Student: The target is a peptide maturation system acyl carrier-related protein from Faecalicatena contorta, possibly just one domain of it. What is the site like?

Tutor: It is a mostly helical, hydrophobic surface with some acidic side chains. Every structure and binding effect discussed here is computed, not measured.

Student: The target sequence is: MCTINEFNKIMVKRSGIDFSQNTQLWNTPLLGNELNIPVRELILIYFDIESVFKFKVPEDEIIEGCFKTYDSILKMIKKYVTLEY

The starting binder, a nanobody, is: EVQLVESGGGLVQPGGSLRLSCAASGRTFSTYNMAWFRQAPGQEREFVAGIFASDGETLYADSVRGRFTNSRDNSKNTLYLQMNSLRAEDTAVYYCAATRDPILLLRGRPTSFKYWGQGTLVTVSS

Co-folded model of the target and the binder:
């Protein structure tokens, strides 16, 4: 399983954005005015990540802001999921 | 930073209604996800209701769904909890709480909230 490919599938499904083709958006706040992703979709992203990658997101990661941007979510996933190419 | 003060608690008969208010001080109230918690004697704090900052969507504990309505008025920096069809088991100290992260609101654990009010007592008794 390729972690970044599975993560990108989640993000396209929930946000409609292909972040692999829009690297300038990797650090743009997901709930901010530019991306304006509905909070409902962010919640679904959260559930999809736990389901697809089979781990519970630690509360400390959420407190530190891991769900703020595409990049912060990806960095968090990499901490807890073995990368395979 | 935000400071929170609850009001509107009191004694009410079963089946009655009560409206709680949570006044916030601070310029960024509109950016906070807000929740109501309650704590009965000898119990842990439990999540009652939440409301997201970004779109105003609400969450409810199963025990209050259909009876309580959570709302906010950003122009008045105030969170409201309309409580209808009150029952004896609703007797508790009610707290408002705030967090900036919507996932933490969704999880609804007291440890996930940085800002708390002092509480207002609701007693439902004959």
């Amino acid at each position: 399983m390729c972690t970044i490919n599975e993560f990108n599938k989640i993000m396209v499904k929930r946000s409609g954005i292909d972040f692999s083709q829009n690297t300038q958006l990797w650090n743009t706040p997901l709930l901010g005015n530019e991306l304006n992703i509905p909070v409902r979709e962010l919640i679904l992203i959260y559930f999809d990540i736990e389901s697809v990658f089979k781990f519970k997101v630690p509360e400390d990661e959420i407190i530190e802001g891991c769900f703020k941007t595409y990049d912060s979510i990806l960095k968090m996933i990499k901490k807890y999921v073995t990368l395979e190419y | 930073e935000v400071q929170l003060v609850e009001s509107g608690g009191g004694l009410v008969q079963p089946g009655g209604s009560l409206r709680l208010s949570c006044a916030a001080s601070g310029r960024t109230f509109s950016t906070y996800n807000m929740a109501w918690f309650r704590q009965a004697p000898g119990q842990e704090r439990e999540f009652v209701a939440g409301i997201f900052a970004s779109d105003g969507e609400t969450l409810y504990a199963d025990s209050v769904r259909g009876r309580f309505t959570n709302s906010r008025d950003n122009s008045k920096n105030t969170l409201y909890l309309q409580m209808n069809s009150l029952r004896a088991e609703d007797t508790a100290v009610y707290y408002c709480a705030a967090t900036r992260d919507p996932i933490l609101l969704l999880r609804g654990r007291p440890t996930s909230f940085k800002y708390w009010g002092q509480g207002t007592l609701v007693t439902v008794s004959s």

Numbering each chain sequentially, how do they meet?

Tutor: The binder's F52, in the CDR2 loop, rests on target V39 and I43. Its CDR3 loop supplies the rest: D101, P102, I103, L104 and L106 make packing contacts, while R107, R109 and S112 make polar ones.

Student: What happens in the first round, with D101S+I103L+L104A in the binder?

Tutor: Predicted binding is about unchanged, so the start remains the running best. S101 hydrogen-bonds to the backbone of target I62, and L103 keeps isoleucine's partners. The small A104 gives up most packing against target I62 and I63, so gains and losses may cancel.

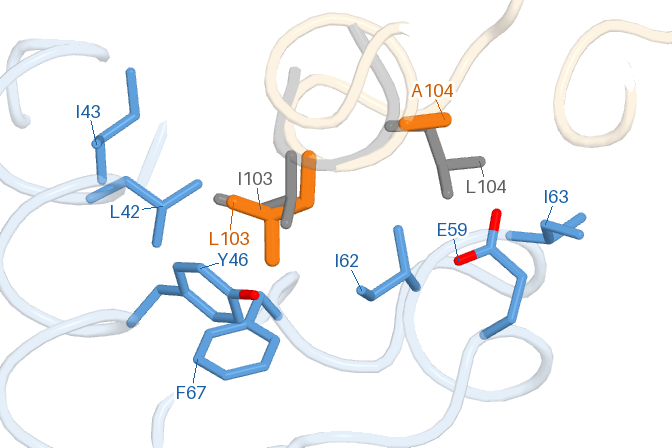
I103L and L104A are shown with old side chains gray, new ones orange, and target residues, including Y46, I62 and I63, blue. Each close-up shows one of several predicted models, with close polar atoms joined by dashes; a bond that most other predictions lack is treated as absent in the text.

Student: And D101V+I103L+T111P?

Tutor: The predicted effect is strongly negative. Originally D101 and I103 lie against target I62, and T111 grazes target E59. The variant cannot be placed reliably, so contacts offer no explanation.

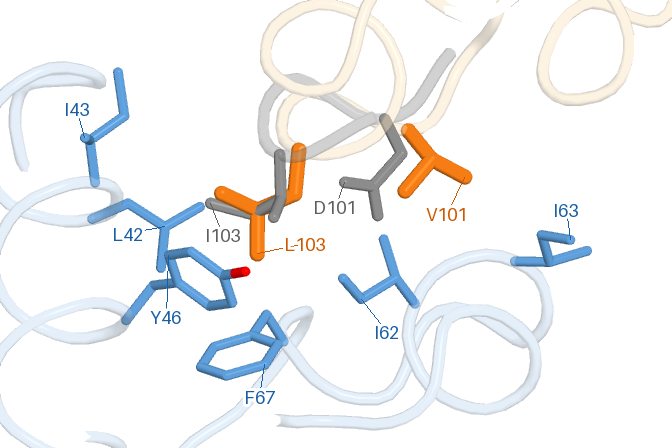
I103L and D101V appear beside target Y46, I62 and F67.

Student: What about I103L+L104I+R109S?

Tutor: Predicted binding is weaker. L103 adds contact with target I43, but I104 only brushes target I62 and I63, and neutral S109 loses the salt bridge to target E59. Either loss could contribute.

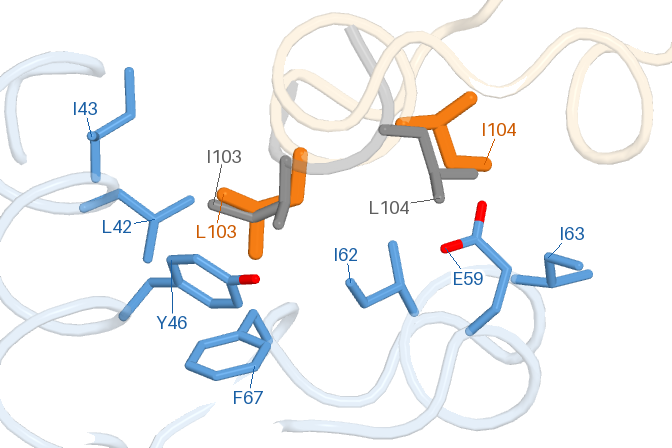
I103L and L104I are drawn with target I43, I62 and I63.

Student: How does I103T+L104I+S112R fare?

Tutor: It is expected to reduce affinity greatly. It alters two hydrophobic contacts with target I62 and a hydrogen bond to target E59, but no dependable structure emerges to show what replaces them.

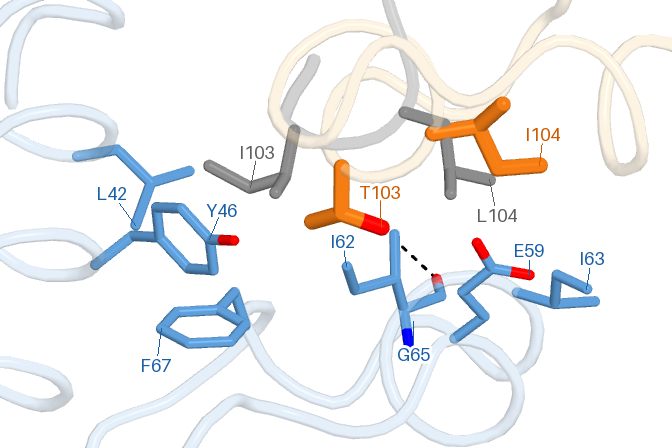
I103T and L104I appear near target Y46, I62 and I63.

Student: What does R107Q do alone?

Tutor: Its predicted effect is negative. Glutamine keeps the hydrogen bond to target Y46 but loses arginine's other target contacts: the E50 salt bridge, the V57 backbone hydrogen bond and the I62 packing. Both reach and charge probably matter here.

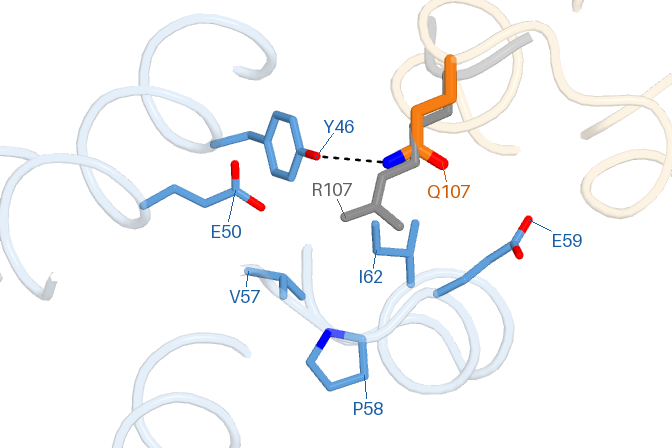
R107Q is shown among target Y46, E50, V57 and I62.

Student: And F52Y+T99I+P102V?

Tutor: Predicted binding is stronger, and this becomes the running best. Y52 covers target V39 and I43 as phenylalanine does, V102 retains proline's contact with target V39, and binder position 99 has no lasting target contact either way. The contacts don't explain the gain, and no single edit can take credit.

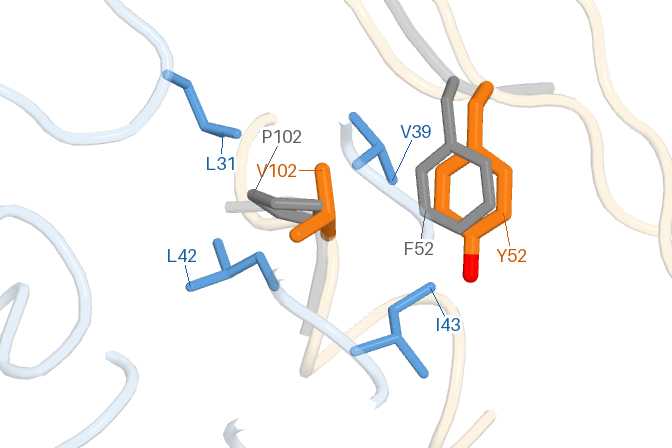
P102V and F52Y appear with target L31, V39 and I43.

Student: On that design, what about R107M+R109Y+S112R?

Tutor: Predicted binding is far weaker, with no trustworthy placement. The edits remove the arginines that pair with target E50 and E59, plus the serine bonded to target E59. Losing these polar partners is a plausible cause.

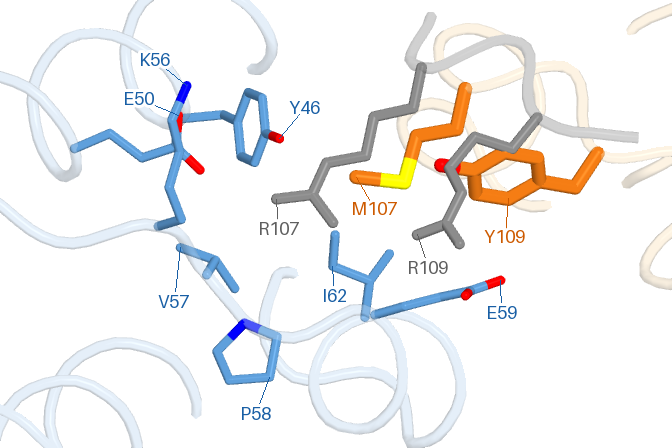
R107M and R109Y are drawn beside target Y46, E50 and E59.

Student: What comes of S112T?

Tutor: It is expected to enhance affinity and joins the running best. Serine's hydrogen bond to target E59 gives way to packing against target E59 and I63. Threonine's extra methyl group may suit this partly hydrophobic spot.

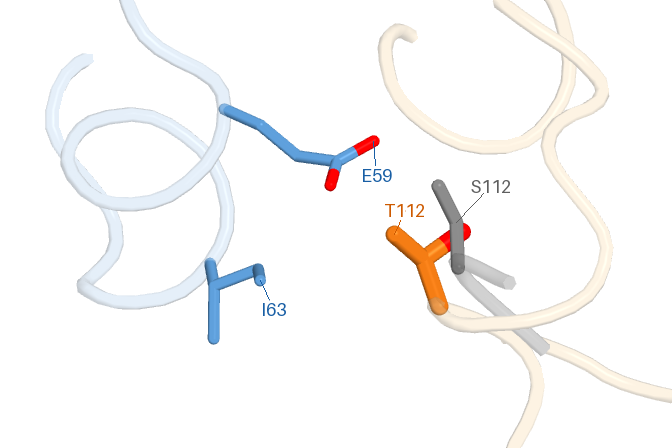
S112T is shown with target E59 and I63.

Student: And Y52F+I103L+R107L?

Tutor: The predicted effect is sharply negative. F52 and L103 keep the existing contacts, but L107 only skims target Y46 and I62. Leucine cannot form arginine's salt bridge or hydrogen bonds, making it the likeliest cause, though this round doesn't isolate it.

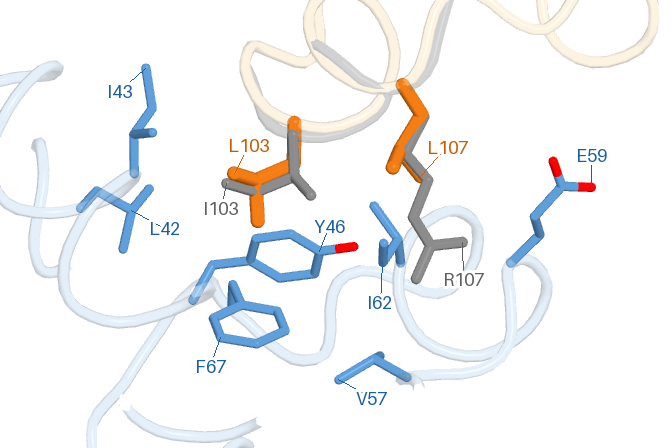
I103L and R107L appear among target Y46, V57 and I62.

Student: How about Y52R+V102T+R109Y?

Tutor: These edits are expected to reduce affinity severely, and the variant's position is uncertain. They put more polar side chains where the binder meets target V39 and remove a salt bridge to target E59. Both changes may hurt.

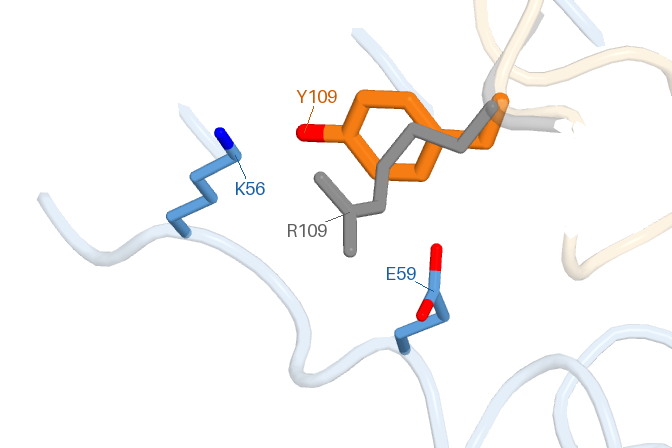
R109Y is overlaid on the earlier design's pose near target K56 and E59.

Student: What happens with S54A+R100D+L106F?

Tutor: The predicted effect is positive, so all three enter the running best. Binder position 106 shifts from target Y46 and F47 to I43 and F47, a surface that may suit an aromatic ring. Binder position 54 still grazes target V39, and 100 still lacks a steady partner. Elsewhere, binder D55 gains contact with target V39, while R107 switches its salt bridge from target E50 to E59 and releases the target's V57 backbone. The edits' contributions cannot be separated.

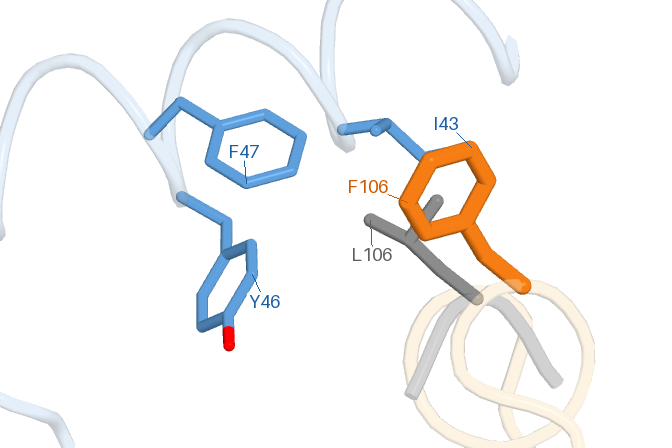
L106F is drawn against target I43, Y46 and F47.

Student: What does I103D do?

Tutor: Predicted binding is much weaker. Isoleucine nestles among target Y46, I62 and F67. Aspartate yields no reliable structure, but burying a charge in that hydrophobic cluster is probably costly.

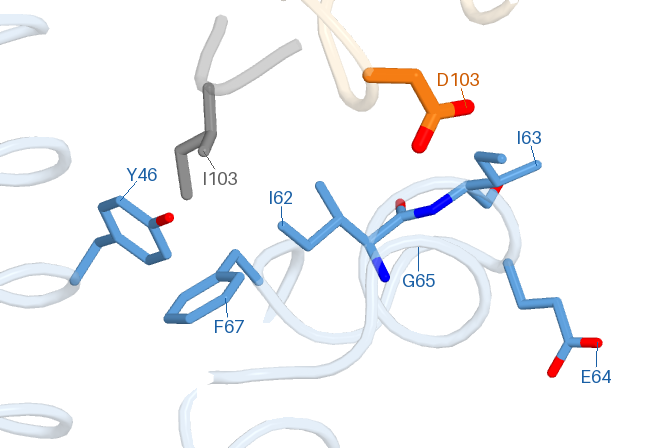
I103D is overlaid on the earlier design's pose beside target Y46, I62 and F67.

Student: And L104F?

Tutor: It has a large negative predicted effect. Leucine lies against target I62 and I63, whereas the variant has no convincing placement. Phenylalanine is also hydrophobic, so its size or shape may be the problem.

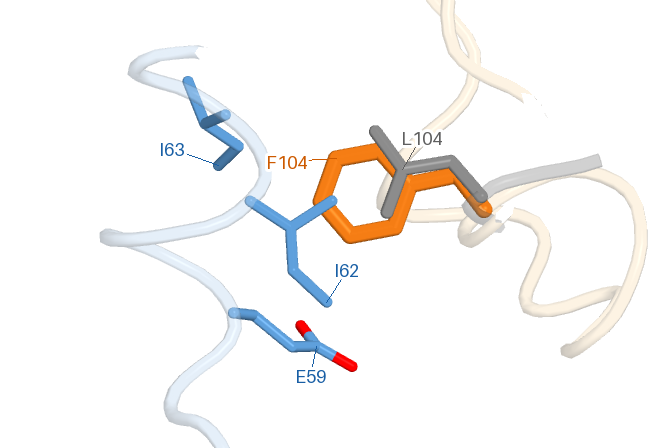
L104F appears with target E59, I62 and I63.

Student: What about Y52N+D101G+L104I?

Tutor: This combination is expected to reduce affinity greatly. It removes the ring covering target V39 and I43, adds a flexible glycine, and changes the branching beside target I62 and I63. Without a dependable structure, the cause stays open.

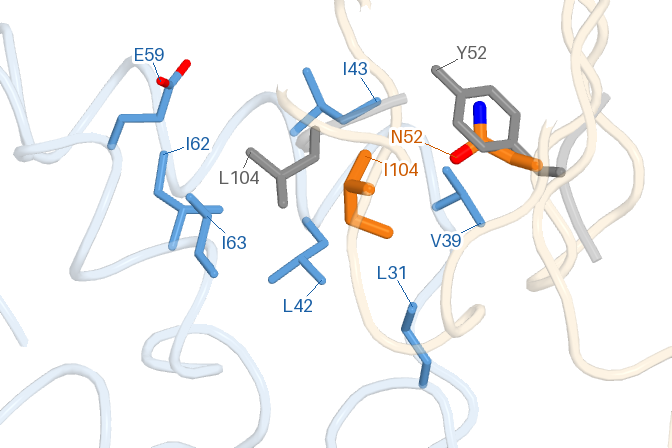
L104I and Y52N are overlaid on the earlier design's pose near target V39, I43, I62 and I63.

Student: How does F106A fare?

Tutor: Predicted binding is far weaker. Alanine scarcely reaches target I43 and F47, which the ring covers, suggesting that this position needs hydrophobic bulk.

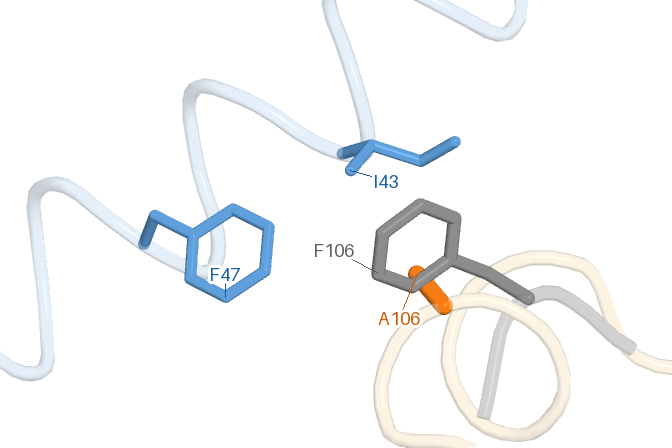
F106A is shown beside target I43 and F47.

Student: And D55M?

Tutor: The predicted effect is negative. Binder D55 rests on target V39, but methionine makes no lasting contact, and V102 loses its contact with target L42. Why aspartate does better beside a hydrophobic residue is unclear.

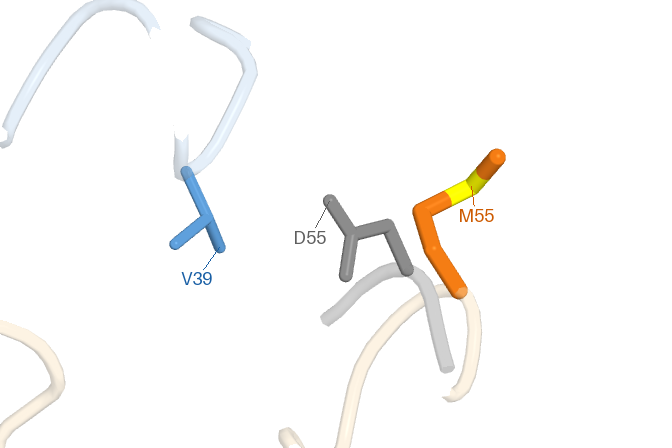
D55M is drawn with target V39.

Student: Which design is best overall?

Tutor: The one carrying F52Y+S54A+T99I+R100D+P102V+L106F+S112T, whose predicted binding is far stronger than the start's, with a confidently modelled interface. Its sequence is: EVQLVESGGGLVQPGGSLRLSCAASGRTFSTYNMAWFRQAPGQEREFVAGIYAADGETLYADSVRGRFTNSRDNSKNTLYLQMNSLRAEDTAVYYCAAIDDVILLFRGRPTTFKYWGQGTLVTVSS

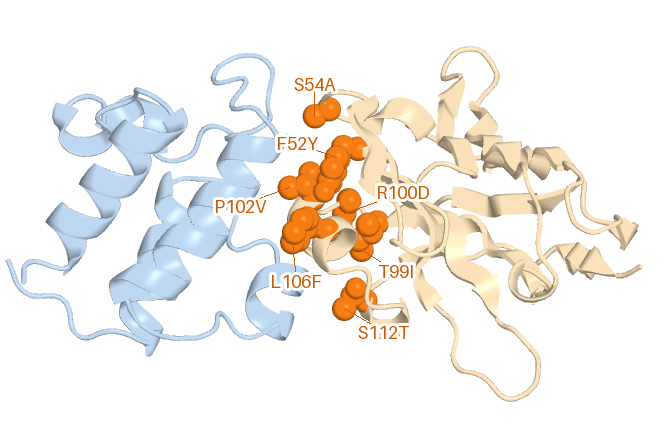
The final complex shows the target in pale blue and the binder in pale orange, with side chains that differ from the start as orange spheres.

Student: So what does this target want from a binder?

Tutor: The predictions favor a closely fitted hydrophobic CDR3: V102 on target L31, V39 and L42; I103 among target Y46, I62 and F67; L104 on target I62 and I63; and a bulky F106 on target I43 and F47. In CDR2, they favor an aromatic residue at 52 and aspartate over methionine at 55, both against target V39. Around target E59, they favor long, positive R107 and R109 and a small T112, with R107 also hydrogen-bonding to target Y46.

They argue against a negative charge at binder position 103, a phenylalanine ring at 104, a tiny side chain at 106 and replacing arginine at 107. The preferences at 52, 102 and 109 are less certain, because those positions change only alongside others.